# Shaping a nanobody against the plant receptor kinase BAK1

A tryptophan sits in a loop near the end of this fragment of Brassinosteroid insensitive 1-associated receptor kinase 1 (BAK1), offering a broad aromatic face to a binder. Our starting nanobody lies against that loop and runs its CDR3 along a nearby strand.

The target: MLNLGNNNLSGTIPNSIGFLADLQSLNLYGNKFSGQIPFSIQNCTQLVKLDLSSNNLDGSVPTWIGTSLSKLKFLILRSNKLSGEISSALCQLSSLQILDLSDNRFTGIIPWCVTISLQ

The starting nanobody: EVQLVESGGGLVQPGGSLRLSCAASGRISDTYNGGWFRQAPGKGRELVASISWDGRSTYYPDSVEGRFTISRDNAKRMVYLQMNSLRAEDTAVYYCAAIETLAPGVFRFYWGQGTQVTVSS

Computed backbone of the complex, before any changes:
Amino acid sequence: MLNLGNNNLSGTIPNSIGFLADLQSLNLYGNKFSGQIPFSIQNCTQLVKLDLSSNNLDGSVPTWIGTSLSKLKFLILRSNKLSGEISSALCQLSSLQILDLSDNRFTGIIPWCVTISLQ
Amino acid sequence: EVQLVESGGGLVQPGGSLRLSCAASGRISDTYNGGWFRQAPGKGRELVASISWDGRSTYYPDSVEGRFTISRDNAKRMVYLQMNSLRAEDTAVYYCAAIETLAPGVFRFYWGQGTQVTVSS
Repeated sequence: MLNLGNNNLSGTIPNSIGFLADLQSLNLYGNKFSGQIPFSIQNCTQLVKLDLSSNNLDGSVPTWIGTSLSKLKFLILRSNKLSGEISSALCQLSSLQILDLSDNRFTGIIPWCVTISLQ
Repeated sequence: EVQLVESGGGLVQPGGSLRLSCAASGRISDTYNGGWFRQAPGKGRELVASISWDGRSTYYPDSVEGRFTISRDNAKRMVYLQMNSLRAEDTAVYYCAAIETLAPGVFRFYWGQGTQVTVSS
């Protein structure tokens, strides 16, 4: 478990976090992190909880969250500057219990596994 | 506590049919969307059907469209999956799911324990 929530941390989330391959909980909520969700987090395949809420993160929700983090139960991304469409790859999260994407800049269609849309 | 209990799985020959049932109990809202997922050995879990809380909208991936039909009976808190023209590739554990919208952009998922469907001659 790594919990650095409610601090004044800034800059980007370091790629070295991916070396924590056995990490089950990553909690960086309530900081001033910027930039995109780092690719190296896909190496943390044991993650059950990923909470990056209340930061200044941008870019899209990466597809590898759906394809690589199969044990996720809690994906909390609220209150960032995330944008783009939400990938249907999130539908592969078969252990998911809570998904919070609120208060971001997403566009387009919410994946059909979450809502009935488009079809 | 919310519980989803699947039933109706079993062994069937290719071309056959099965009807899966999912009973919801506990304190779940009346506005949950229903879904059926399946997982074959060595593969990830995939969505095979979903239905809106009011039953008016459904979705099927290409692999099952035209063969599977999802339906629901909200008075009984049931979601069903009618599976016709079954193929060996449909062999999997089938899980029902309920998806509540807690707030705009915030979703809660409930999962059943699964029921085995085996299609073999």

Every structure and binding change here comes from a computer model, and none is measured. Residues are numbered sequentially along each chain, not by an antibody scheme. Each round mutates the current lead, which is replaced only by a variant predicted to bind better.

## CDR2 and the tryptophan loop

How does S52T change affinity for the target? It probably leaves it unchanged. This CDR2 serine only grazes the target's I116, and threonine finds no lasting contact, so there seems to be little at stake. The starting design remains the lead.

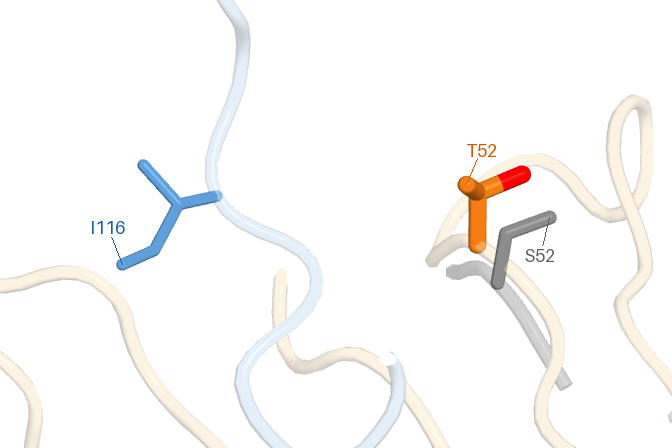
S52T beside the target's I116, with the old side chain in gray, the new one in orange and target residues in blue. Throughout, dashed lines are the polar contacts of just the one model drawn; the description keeps to bonds found in a majority of the models.

Is the predicted effect of T58S/Y59F positive, negative or null? About null, so neither is kept. In CDR2, position 58 loses a faint touch on the target's I116. Phenylalanine at 59 gives up the tyrosine's hydrogen bond to the target's W112 but still packs against it, suggesting that the hydroxyl is dispensable.

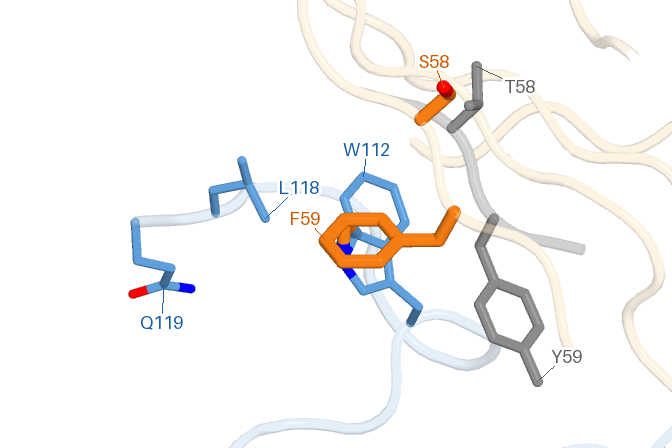
T58S/Y59F with the target's W112, L118 and Q119.

## CDR3 and its neighbors along the strand

Does G105L/F109Y outperform the current lead? Yes, it is predicted to bind better and takes over. Both CDR3 positions keep their backbone hydrogen bonds, 105 to the target's L101 and 109 to its Q97. Leucine adds greasy packing against the target's L101 and I110, which glycine cannot offer. Tyrosine keeps the ring's contacts with the target's L96 and Q97 and adds a hydrogen bond to the V114 backbone. Either mutation, or both, could explain the gain.

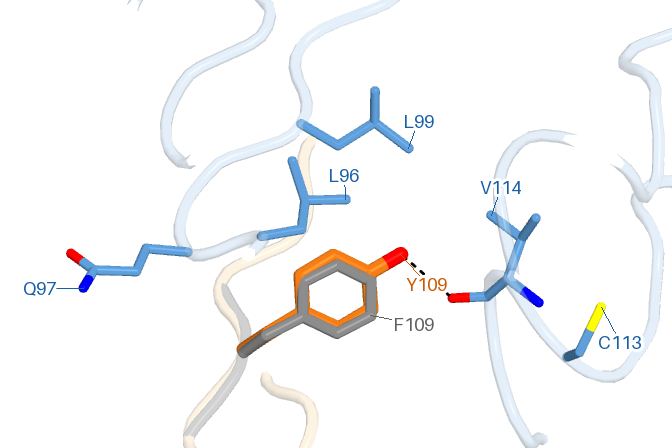
F109Y among the target's L96, Q97, L99, C113 and V114.

What does G34K/I99V do to affinity? Probably very little, and the lead stands. Like the glycine before it, the CDR1 lysine only brushes the target's I116. In CDR3, valine trades faint contacts with the target's V114 and T115 for packing on I116. The binder's N33 and Y109 also gain contacts, yet these bring no clear predicted benefit.

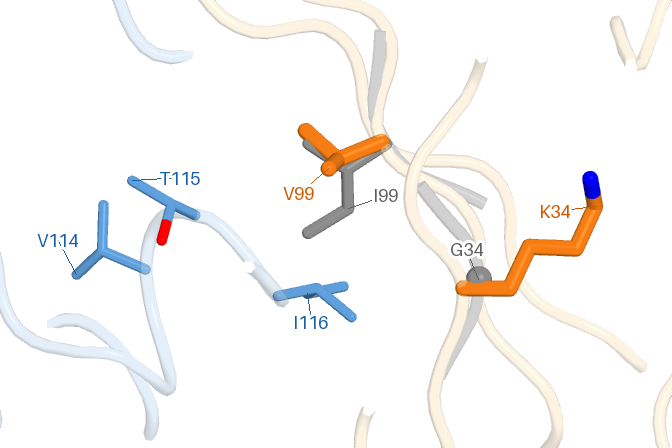
G34K/I99V near the target's V114, T115 and I116.

Is F107D a gain, a loss or neutral? A predicted loss, so F107 stays. This CDR3 ring packs against the target's L99, V114 and T115. Aspartate keeps the backbone bond to L99 and hydrogen-bonds to T115, but loses the packing on L99 and V114. The pose shifts, and the binder's L105 leaves the target's I110. New polar bonds apparently cannot replace a ring on this largely hydrophobic patch.

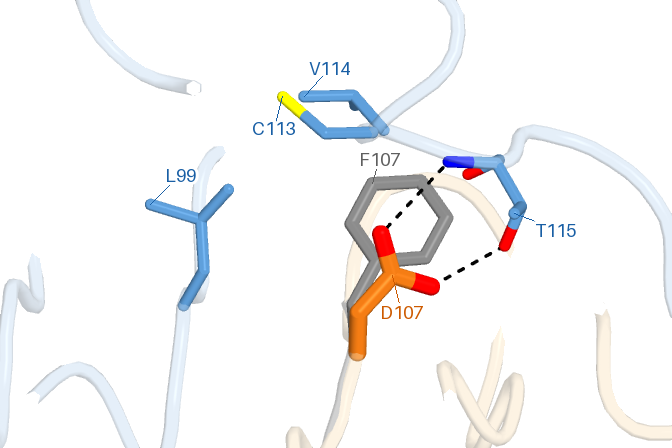
F107D with the target's L99, C113, V114 and T115.

Does G34T/L105V beat the current lead? No, it is predicted to bind far worse and is dropped. Threonine at 34 still just skims the target's I116. Valine at 105 holds on to the target's L101 but no longer reaches I110. The shorter side chain is a plausible cause, though the two mutations are not separated.

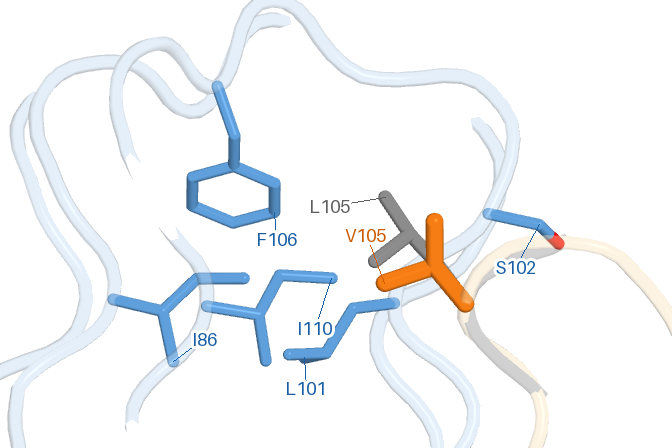
L105V facing the target's I86, L101, S102, F106 and I110.

How does L105P/Y109H change affinity? It probably lowers it sharply, and the lead is unchanged. The model cannot place this variant with confidence, so there are no new contacts to read. Proline lacks the backbone NH used in strand pairing, and histidine is smaller and more polar than tyrosine. Either might unsettle CDR3.

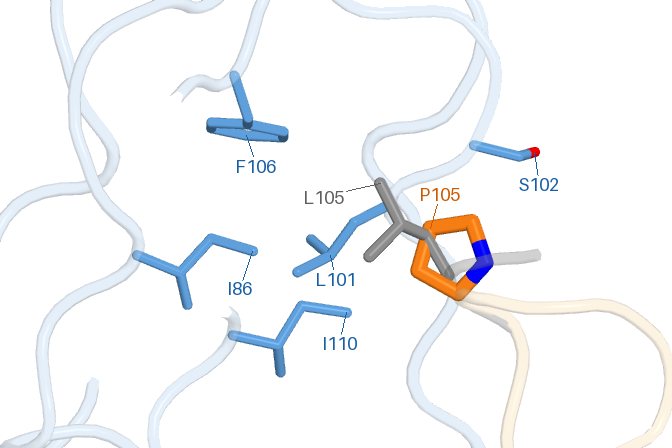
L105P with the target's I86, L101, S102, F106 and I110.

Is the modelled effect of S50K/V106W positive, negative or null? Negative, so both are discarded. The CDR2 serine packs on the target's I116, whereas lysine contacts T115 and bonds to the W112 backbone. In CDR3, tryptophan packs on the target's D100 just as valine does, gaining no partner for its bulk. The contacts do not clearly explain the loss.

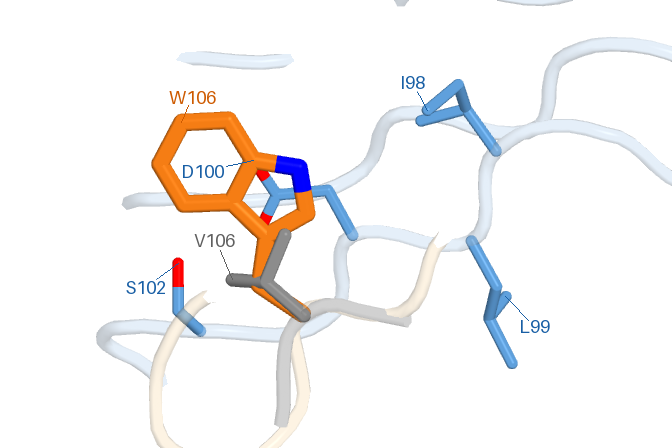
V106W beside the target's I98, L99, D100 and S102.

Does S50F/L105I improve on the current lead? No, predicted binding is far weaker, and we keep the lead. Phenylalanine at 50 swaps the target's I116 for W112 and T115, while isoleucine at 105 keeps all of leucine's partners. Both larger residues tried at 50 leave I116, and all the replacements for L105 alter its shape close to the backbone. Each comes with a second mutation, so the blame stays unassigned.

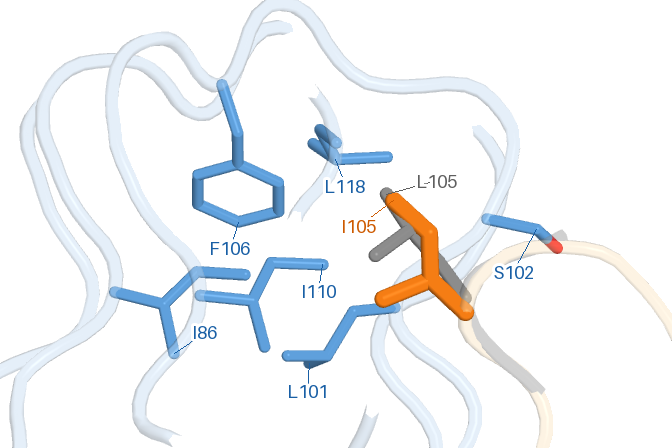
L105I among the target's I86, L101, S102, F106, I110 and L118.

## CDR1, CDR3 and the target's tail

What does N33D do to affinity? It probably raises it, and this variant becomes the lead. The CDR1 asparagine only packs on the target's I116. Aspartate hydrogen-bonds to T115, S117 and the backbone of I116 and S117, while the binder's F107 picks up the target's L118. A carboxylate accepts hydrogen bonds through both oxygens, which likely suits this run of hydroxyls and backbone NH groups. Here a single mutation earns the credit.

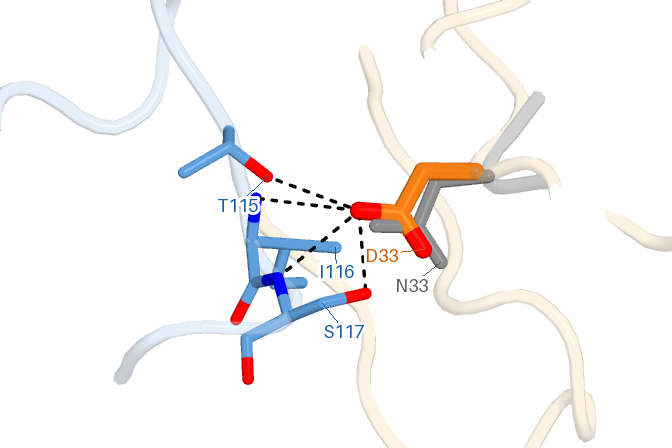
N33D against the target's T115, I116 and S117.

Does T101F/R108T help, hurt or make no difference? The model says it hurts, so it is set aside. Phenylalanine at CDR3 position 101 turns a few faint touches into packing on the target's L118. Threonine at 108, however, hardly reaches the target's I98, where arginine packs, and the framework's R45 loses a backbone bond to the target's Q92. Those losses may outweigh the new contact.

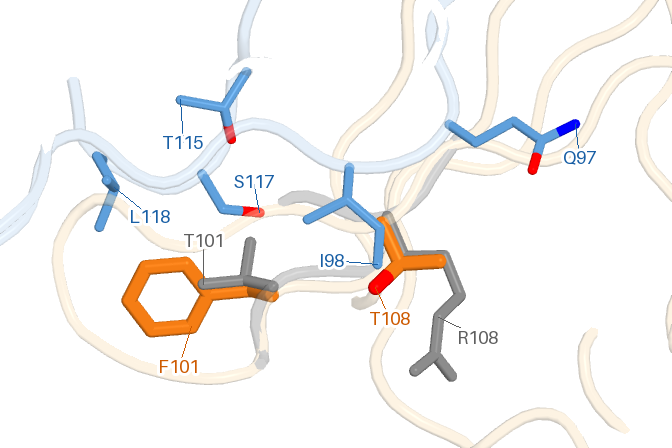
T101F/R108T with the target's Q97, I98, T115, S117 and L118.

Is D33G/L102I a better binder than the current lead? No, it is predicted to be far worse and goes no further. Glycine removes all of the aspartate's hydrogen bonds, and the binder's F107 loses the target's L118. Either residue at CDR3 position 102 merely grazes the target's I98, which makes position 33 the likelier cause.

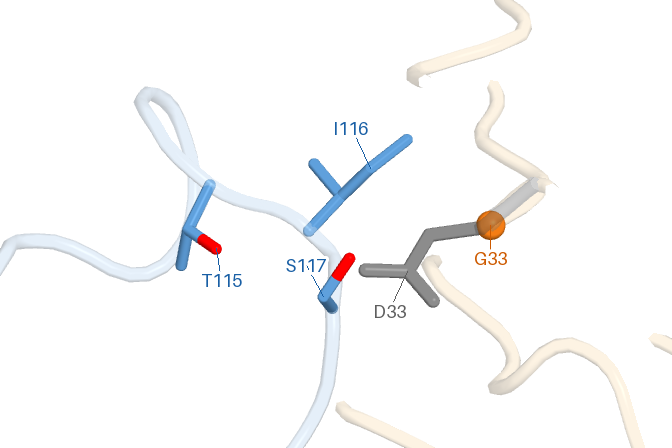
D33G near the target's T115, I116 and S117.

How does D33N/V106T change affinity? It probably lowers it a great deal, so the lead holds. Restoring asparagine leaves only packing on the target's I116, and a new hydrogen bond from T106 to the target's D100 does not rescue the pair. This fits the earlier gain from aspartate, although threonine may carry a cost of its own.

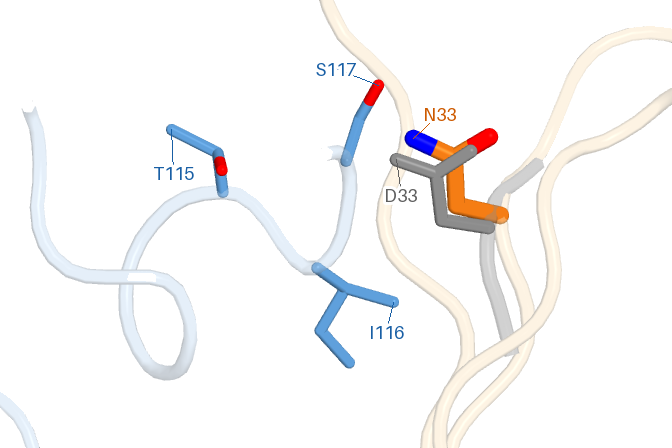
D33N beside the target's T115, I116 and S117.

Is the predicted effect of D33L/F107N positive, negative or null? Strongly negative, and neither is kept. Leucine at 33 makes no lasting contact. Asparagine at 107 retains the backbone bond to the target's L99 but loses all the ring's packing, and the framework's F37 and L47 come off the target's C113. The pair puts grease on a polar patch and a polar group on a greasy one, and both probably cost something.

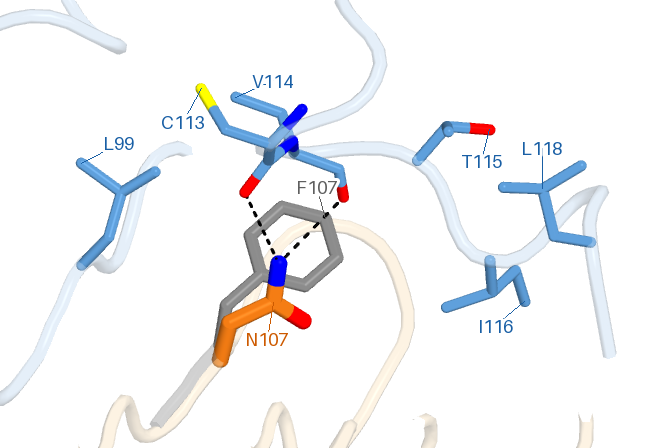
F107N with the target's L99, C113, V114, T115, I116 and L118.

## The strand around Q97

Does S52I/R108H outperform the current lead? Yes, it is predicted to bind better and becomes the new lead. Isoleucine in CDR2 only brushes the target's I116 and S117. Histidine keeps arginine's packing on the target's I98 and adds Q97. The binder's Y109 gains the target's L99, while D33 gives up its bond to T115. A snugger fit along the strand is a reasonable guess, but neither mutation is tested alone.

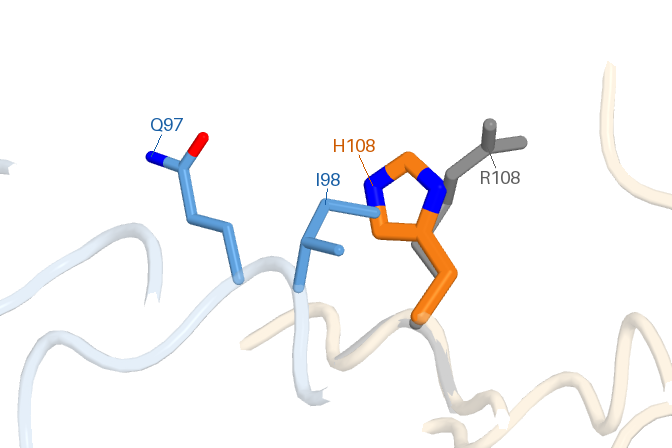
R108H against the target's Q97 and I98.

What does Y109L do to affinity? It probably lowers it steeply, so tyrosine stays. Leucine keeps the backbone bond and packing with the target's Q97, but loses L96, L99 and the hydrogen bond to the V114 backbone. Hydrophobicity alone seems insufficient here, where tyrosine's length lets it bridge the strand and the tryptophan loop.

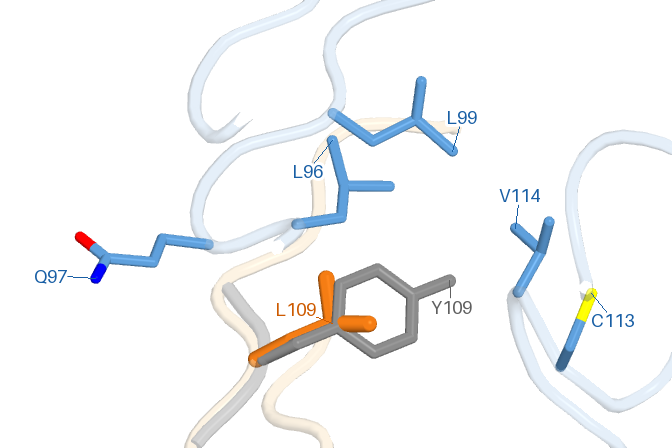
Y109L among the target's L96, Q97, L99, C113 and V114.

## What this target wants

The best design carries N33D/S52I/G105L/R108H/F109Y. It is predicted to bind far better than the start, with a confidently modelled interface.

Its sequence: EVQLVESGGGLVQPGGSLRLSCAASGRISDTYDGGWFRQAPGKGRELVASIIWDGRSTYYPDSVEGRFTISRDNAKRMVYLQMNSLRAEDTAVYYCAAIETLAPLVFHYYWGQGTQVTVSS

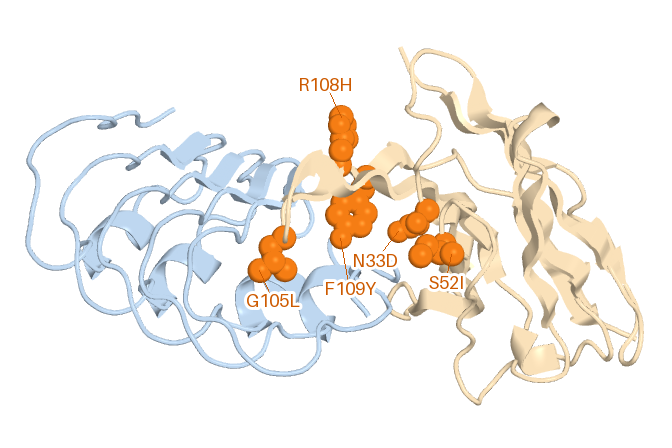
The whole final complex, with the target in pale blue, the nanobody in pale orange and side chains that differ from the start as orange spheres.

The predictions favor a CDR3 whose backbone at 105, 107 and 109 pairs with the target's L101, L99 and Q97. They favor leucine at 105, reaching the target's I110, phenylalanine at 107, covering L99, V114 and L118, and tyrosine at 109, bonding to the V114 backbone. More tentatively, they favor valine at 106 and histidine at 108, which packs on the target's Q97 and I98.

Outside CDR3, the clearest preference is for aspartate at 33, hydrogen-bonded to the target's S117. The binder's F37, L47 and aromatic residue at 59 cover the target's W112 and C113, while R45 and W111 bond to the target's backbone between Q92 and L96. Of those, only 59 is varied here.

The predictions argue against a polar side chain at 107, losing the ring at 109 and giving up the carboxylate at 33. On evidence from paired mutations alone, they also discourage bulk at 50 and proline or β-branched residues at 105.